An arginine on one strand of the target, a MaoC family dehydratase N-terminal domain-containing protein from Gammaproteobacteria, lies amid the site where a nanobody is modelled to bind. Acidic residues line the neighbouring strands, and a lysine-bearing loop follows. All structures and outcomes here are computed predictions, plausible but never checked by experiment.

Target: MNEYLDYFEDIDIGKRYVATQPFRVSRDDIVAYALMWDWRPHHVDEQAASESLFQGLVACGSHVFAIWTRLSLQAQSESRAQAVMAGLGCEMRIRLPVRPGDEISYSGEVVAKRESKSRGDAGIIETHHELHNQNGDLVFQVDAVTLVRTRPSR

Starting nanobody: QVQLQESGGGLVQAGDSLRLSCAASGRTDSIYGMGWFRQAPGKEREFVAASYTYESYGDSVKGRFTISRNNAKNTVYLQMNSLKPEDTAVYYCVAVDDDENGFVSRAESYNYWGQGTQVTVSS

A model of the two together, with the target as the first chain:
């Protein structure tokens, strides 16, 4: 497990993470998630959704955020995962709807790093994350600030 | 209480270089990061560069501008090469002391701002 981590010193600005397999978003997944967390009609009812601005069923925003979380973890496990201690914050932006049958792909890129002033055993990494659908359209993005452990001393 | 004073602005021609300086005074022992923003007339403030432990750059200046920092003098520099008319703006020195949770490229992350220095690039 430890030999598969990137510590703060190991992470360079410009490092990329890519999930090798997309995540398919099914209609049943959209409805099941929305019935629990965001039951606005256009997320759960096909007739209401067809009459909405979206003209069809769409995944709610928190569901797309959860898909991002899953895919970003998948991408890190497919390479070397960052030695994350905590998420410090994030900003998300919805660019296009996510619809039943969409295949969502993920990429991320490290855009900034700095040492932590409050912790001698950590640094701070900023990463820009994107989700794209099967047509290559940008559907969702996240900018995240993460506290990452420095390499342990011997 | 940190005060920031920029210097080095002026009028130059496209293709020229210019070096800005910013000296911090006051309670400088707490300064965590320093950087530069710019604002052209009628536009929003734009991130230029920041120096913490590592350097970050706005996309429009990558490869042309270099930020450097002398912590002993509490001074940050911006070396601006291959200047273009689009680089014309007021350049503001910025600093942050203890707030480490913000994004380096966002103006809201910085609680100290200089008065600004004008850079004008003629064609």
């Amino acid at each position: 497990m430890n030999e598969y981590l990137d510590y703060f010193e190991d992470i360079d600005i410009g490092k990329r993470y890519v999930a090798t397999q997309p995540f398919r978003v099914s209609r049943d997944d959209i409805v099941a998630y929305a019935l629990m967390w965001d039951w606005r009609p256009h997320h759960v009812d096909e007739q209401a959704a067809s009459e909405s601005l979206f003209q069809g069923l769409v995944a709610c925003g928190s569901h797309v955020f959860a898909i991002w979380t899953r895919l970003s973890l998948q991408a890190q496990s497919e390479s070397r995962a960052q030695a994350v201690m905590a998420g410090l914050g994030c900003e998300m932006r919805i660019r296009l709807p996510v619809r039943p049958g969409d295949e969502i792909s993920y990429s991320g890129e490290v855009v900034a790093k700095r040492e932590s002033k409050s912790r001698g055993d950590a640094g701070i990494i900023e990463t820009h994350h994107e989700l794209h659908n099967q047509n290559g359209d940008l559907v969702f993005q996240v900018d995240a600030v993460t506290l990452v452990r420095t390499r342990p001393s011997r | 209480q940190v005060q920031l004073q920029e210097s080095g602005g002026g009028l130059v021609q496209a293709g020229d270089s210019l070096r800005l300086s910013c000296a911090a005074s006051g309670r400088t022992d707490s300064i965590y990061g320093m950087g530069w923003f710019r604002q052209a007339p009628g536009k929003e403030r734009e991130f230029v560069a920041a120096s913490y432990t590592y350097e970050s750059y706005g996309d429009s200046v990558k490869g042309r501008f270099t930020i450097s920092r002398n912590n002993a003098k509490n001074t940050v520099y911006l070396q601006m090469n291959s200047l273009k008319p689009e680089d014309t703006a007021v350049y503001y020195c910025v600093a942050v002391d203890d707030d480490e949770n913000g994004f380096v490229s966002r103006a809201e992350s910085y609680n100290y701002w200089g008065q600004g220095t004008q850079v004008t690039v003629s064609s």

Residues are numbered sequentially along each chain, not by an antibody scheme. Changes are always in the binder.

## Positions 101 and 103

What do Asn101 to Gln and Phe103 to Leu do in CDR3? The design ranks better and becomes the running best. Gln101 rests against target Leu88, which Asn only grazed. Leu103 keeps Phe's contacts with target Glu91, Glu126, Asp143 and Val145 but leaves Ala144. Longer reach or reduced bulk could each explain the gain.

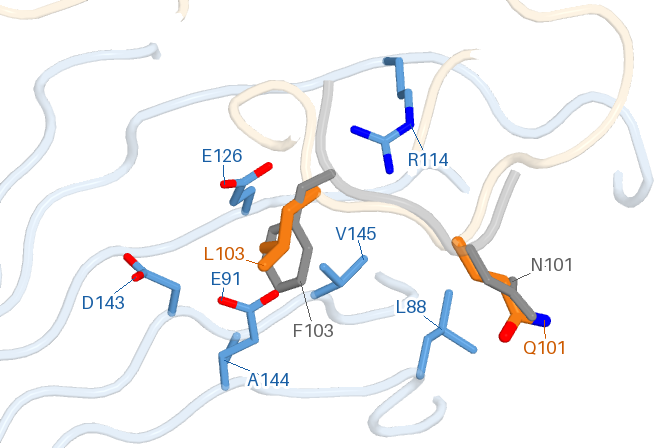
Asn101 to Gln and Phe103 to Leu near target Leu88, Glu91, Glu126 and Val145, with old side chains gray, new ones orange and target residues blue. Dashes in these pictures mark polar contacts in a single prediction; the discussion ignores those that don't recur across predictions.

## Positions 54, 55 and 101

How does a design with Tyr54 to Gln, Glu55 to Lys and Gln101 to Asp fare? It ranks worse. In CDR2, Gln54 still meets target Lys113 but loses the ring's packing against Phe8, a possible cause. Position 55 only brushes target Ile13 either way, and Asp101 still touches Leu88.

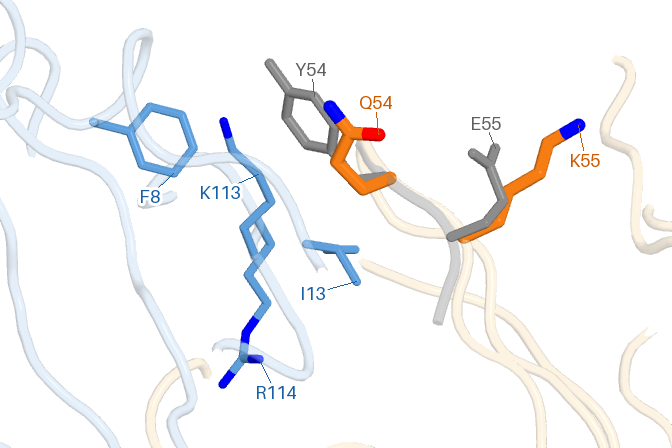
Tyr54 to Gln and Glu55 to Lys near target Phe8, Ile13 and Lys113.

## Position 99

Does Asp99 to Ala in CDR3 matter? The ranking is essentially unchanged, so Asp stays. Neither side chain has a lasting contact with the target in this design.

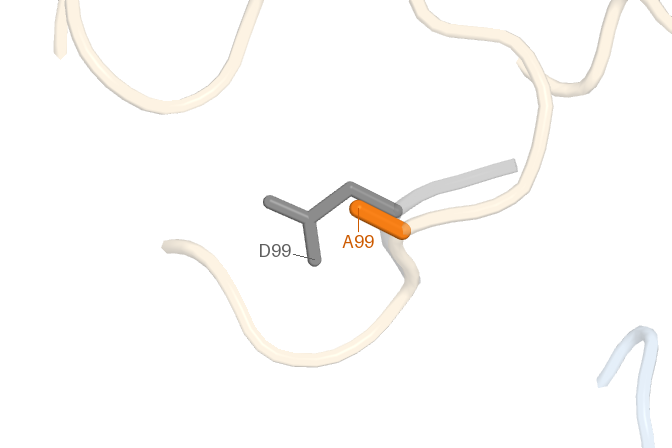
Asp99 to Ala, with no target residue near enough to draw.

## Positions 30, 102 and 106

What follows from Ser30 to Asp in CDR1, with Gly102 to Asn and Arg106 to Tyr? The design ranks far lower and has no reliable placement on the target. Previously, the backbones of Ser30 and Gly102 hydrogen-bonded to target Lys117 and Arg114, respectively. Arg106 formed salt bridges with target Glu91 and Asp143, which uncharged Tyr cannot do. Any of the changes could be responsible.

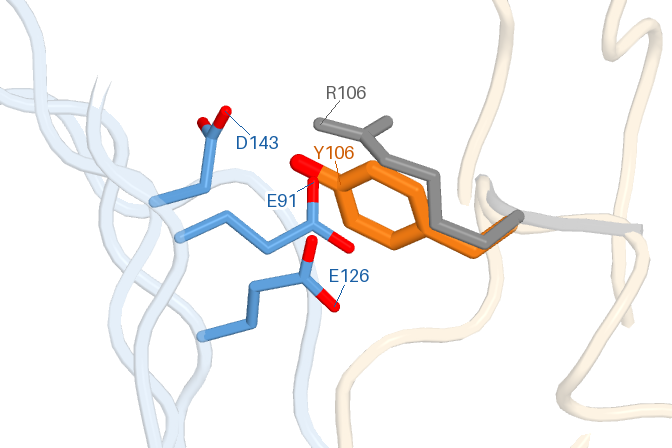
Arg106 to Tyr, laid onto the earlier pose, near target Glu91, Glu126 and Asp143.

## Position 54

What about Tyr54 to Arg alone? It ranks about the same, and Tyr stays. Arg keeps the packing on target Phe8 and Lys113 and adds a salt bridge to Glu115, but its positive charge sits near that of Lys113. Attraction and repulsion may cancel.

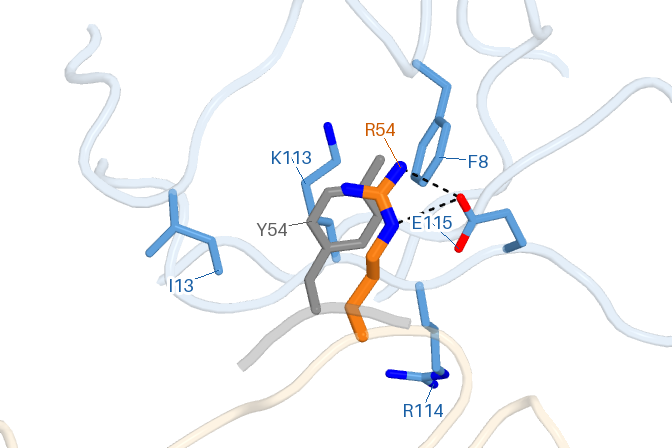
Tyr54 to Arg among target Phe8, Lys113, Arg114 and Glu115.

## Positions 97 and 106

What is the effect of Asp97 to Pro with Arg106 to Lys? The pair is predicted to impair binding. Pro97 keeps the backbone hydrogen bond to target Lys117, but Lys106 scarcely reaches Glu91 and Asp143. Positive charge alone may not replace Arg's longer, forked side chain, though Pro could also strain CDR3.

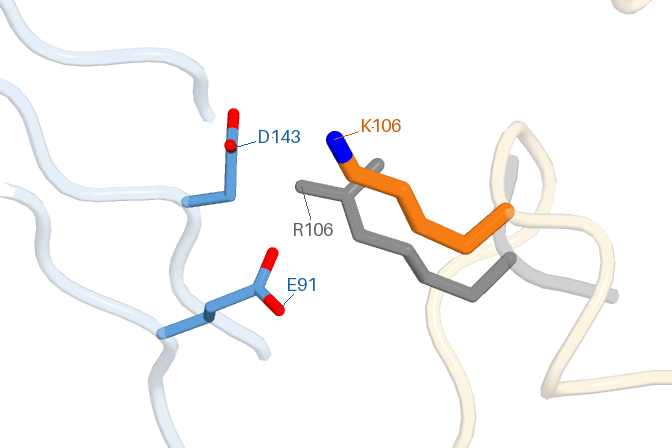
Arg106 to Lys beside target Glu91 and Asp143.

## Position 104

How does Val104 to Asn compare? It ranks far worse, with no dependable pose. Val lay against target Ala112 and Glu126, its backbone hydrogen-bonded to Glu126. Asn lacks Val's branch next to the backbone, which may help hold this part of CDR3 in shape.

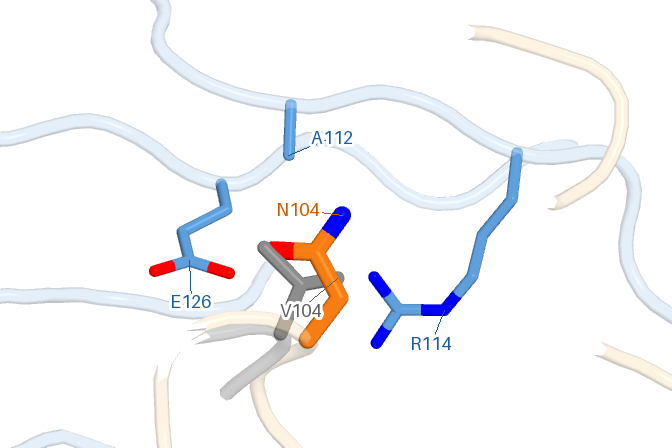
Val104 to Asn, laid onto the earlier pose, near target Ala112, Arg114 and Glu126.

## Positions 97 and 100

What happens with Asp97 to His and Glu100 to Asp? The design ranks much lower, and its placement is uncertain. Glu100 had hydrogen-bonded to the target loop at Ser116, Lys117 and Ser118 and leaned on Ile124. The shorter Asp may fall short, or His may disturb position 97's backbone bond to Lys117.

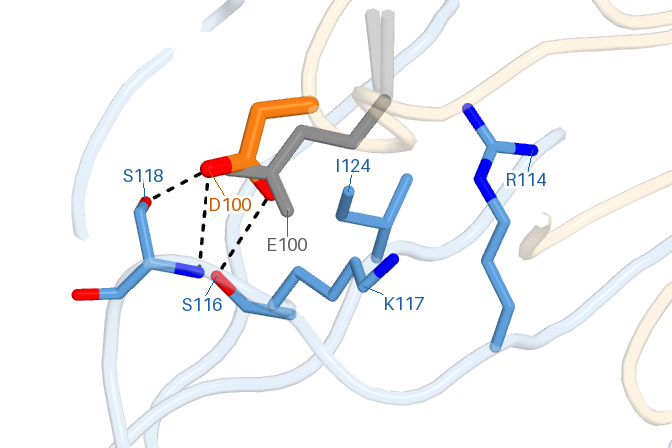
Glu100 to Asp near target Arg114, Ser116, Lys117, Ser118 and Ile124.

## Another residue at 104

And Val104 to Thr? This change is predicted to improve binding and is carried forward. Thr gives up Val's packing but keeps the backbone bond and adds hydrogen bonds to target Arg114 and Glu126. Binder Tyr32 also gains one to Arg114. Since polar Asn fares badly, the benefit probably comes from a hydroxyl on a Val-like shape.

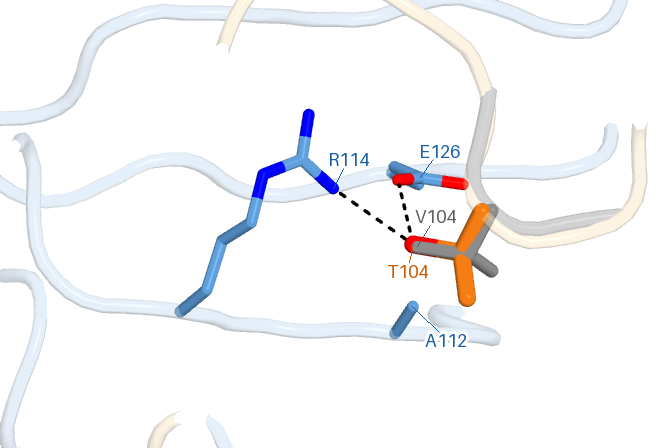
Val104 to Thr beside target Ala112, Arg114 and Glu126.

## Position 52

Does Tyr52 to Phe in CDR2 make a difference? The design ranks level with the running best, which stands. Both rings lie against target Arg114, so the hydroxyl seems dispensable.

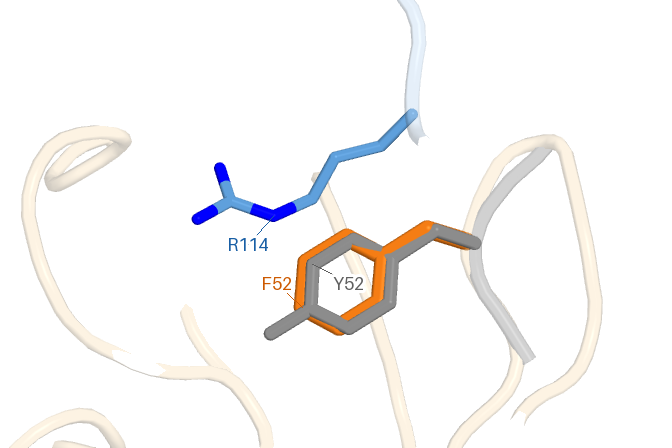
Tyr52 to Phe against target Arg114.

## Position 100

Where does Glu100 to Phe leave the design? It ranks lower. Phe keeps the backbone bond to target Arg114 and packs against that residue, but abandons Glu's bonds to the Ser116–Ser118 loop. Binder Asp99 takes up hydrogen bonds to the backbone of Lys117 and Ser118, while Tyr32 and Thr53 lose theirs to target Arg114 and Glu115, respectively. Here the exchange apparently costs more than it returns.

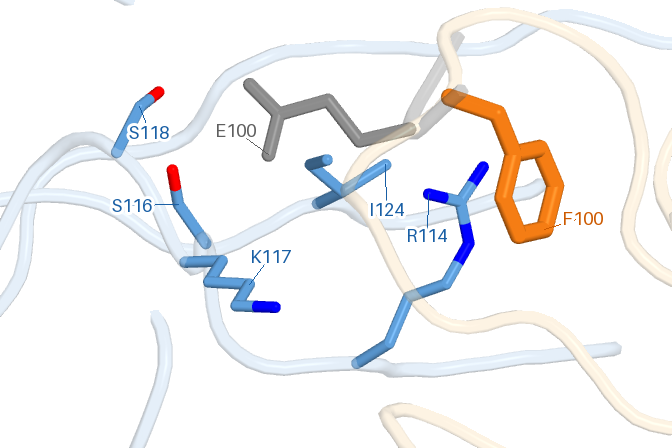
Glu100 to Phe near target Arg114, Ser116, Lys117, Ser118 and Ile124.

## Position 98

What does reversing a charge, Asp98 to Arg, do? The ranking hardly moves, and Asp remains. Asp98 formed a salt bridge with target Lys117 in the starting design but only skims it in the running best, as does Arg. That may be why its charge matters little.

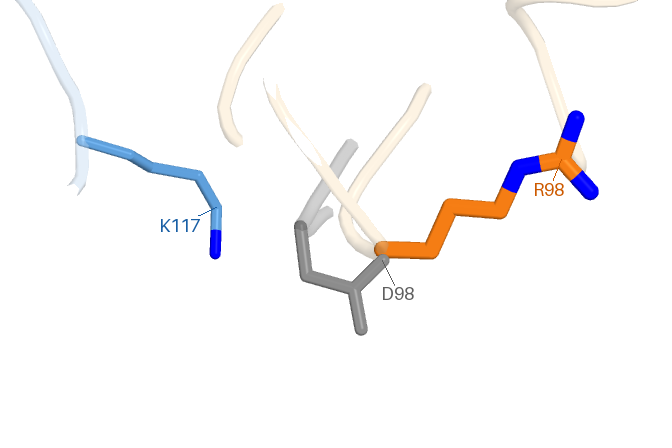
Asp98 to Arg near target Lys117.

## Positions 52, 97 and 100

How do Tyr52 to Phe, Asp97 to Thr and Glu100 to Phe fare together? They rank higher and give a new running best. Both Phe rings press on target Arg114, Thr97 keeps the backbone bond to Lys117, and Asp99 again engages the target loop. Alone, Phe52 is neutral and Phe100 unfavorable, so Thr97 or the combination presumably makes the difference. The contacts closely resemble those with Phe100 alone and do not explain the gain.

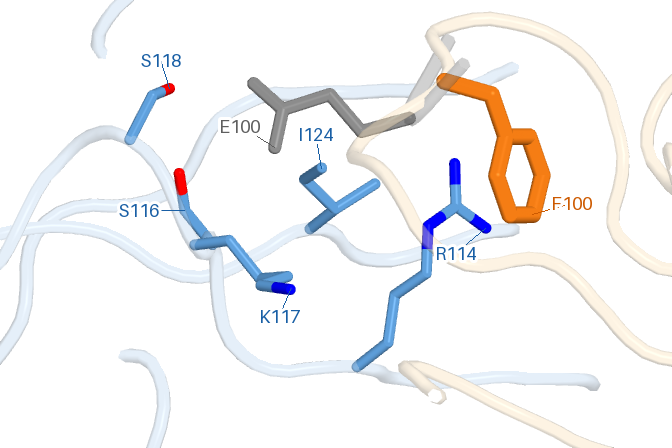
Glu100 to Phe with target Arg114, Ser116, Lys117, Ser118 and Ile124.

## Positions 52 and 54

What comes of Phe52 to Met with Tyr54 to Leu? The design ranks far worse. Met52 still touches target Arg114 and Leu54 touches Lys113, but the contact with Phe8 disappears. Binder Ser56 and Thr97 also let go of target Ala112 and Lys117, respectively. Flat rings may fit these spots better, though neither change is tested alone.

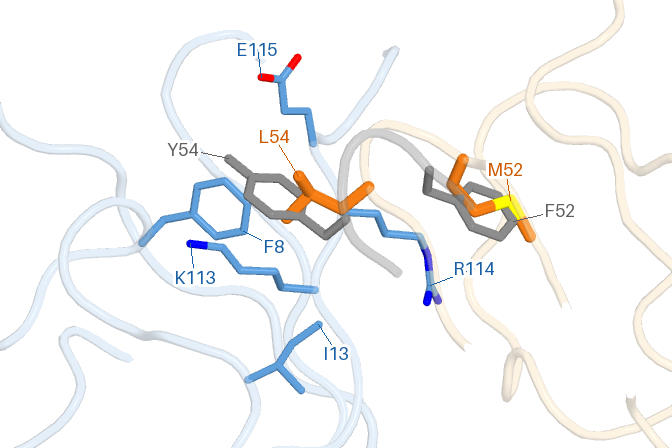
Phe52 to Met and Tyr54 to Leu near target Phe8, Lys113 and Arg114.

## Position 99 beside Phe100

What does Asp99 to Ala do in this setting? It is predicted to impair binding severely, leaving no trustworthy pose. Asp99 now hydrogen-bonds to target Ser118 and the backbone of Lys117, and Ala has no polar side chain to offer. The once harmless change probably hurts because Asp99 has inherited Glu100's hold on the loop.

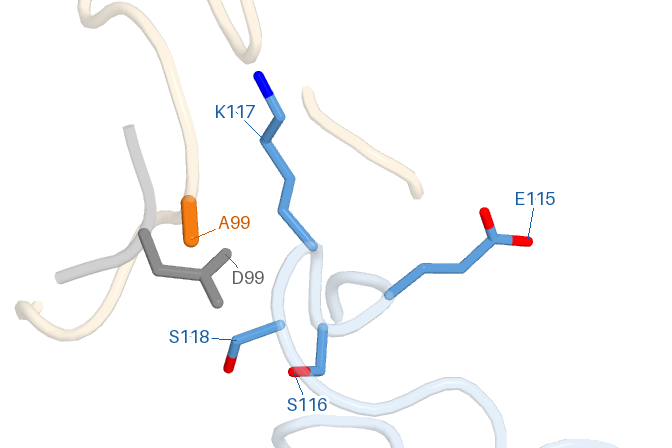
Asp99 to Ala, laid onto the earlier pose, near target Glu115, Ser116, Lys117 and Ser118.

## What the target wants

The best design overall carries Phe52, Thr97, Phe100, Gln101, Leu103 and Thr104. It ranks far above the start, with moderate confidence in its predicted interface.

Final nanobody: QVQLQESGGGLVQAGDSLRLSCAASGRTDSIYGMGWFRQAPGKEREFVAASFTYESYGDSVKGRFTISRNNAKNTVYLQMNSLKPEDTAVYYCVAVTDDFQGLTSRAESYNYWGQGTQVTVSS

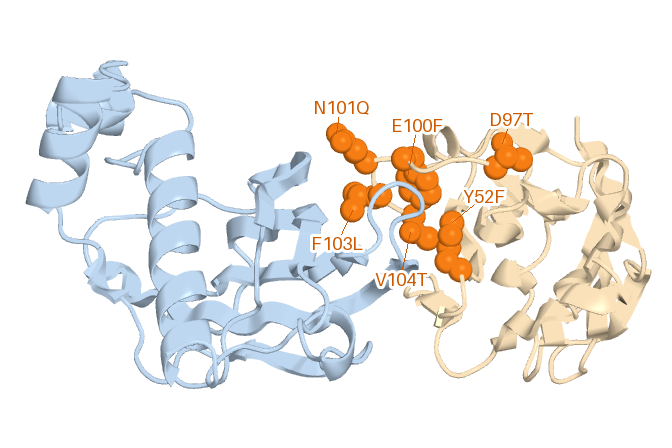
The final complex, with the target pale blue, the binder pale orange and side chains that differ from the start as orange spheres.

The predictions favor surrounding target Arg114 with an aromatic ring at binder position 52, backbone hydrogen bonds from 100 and 102, and a small, branched Thr at 104 that also bonds to Glu126. The target's Ser116–Ser118 loop appears to need an acidic partner, either Glu100 or Asp99 beside Phe100, the latter favored together with Phe52 and Thr97.

They also favor Arg106 against target Glu91, Gln101 and Leu103 across Leu88 and Val145, and Tyr or Arg at 54 to reach Phe8. They argue against Asn at 104 and against removing the loop's acidic partner. Less certainly, because other changes come with them, they discourage replacing Arg106 or shortening position 54.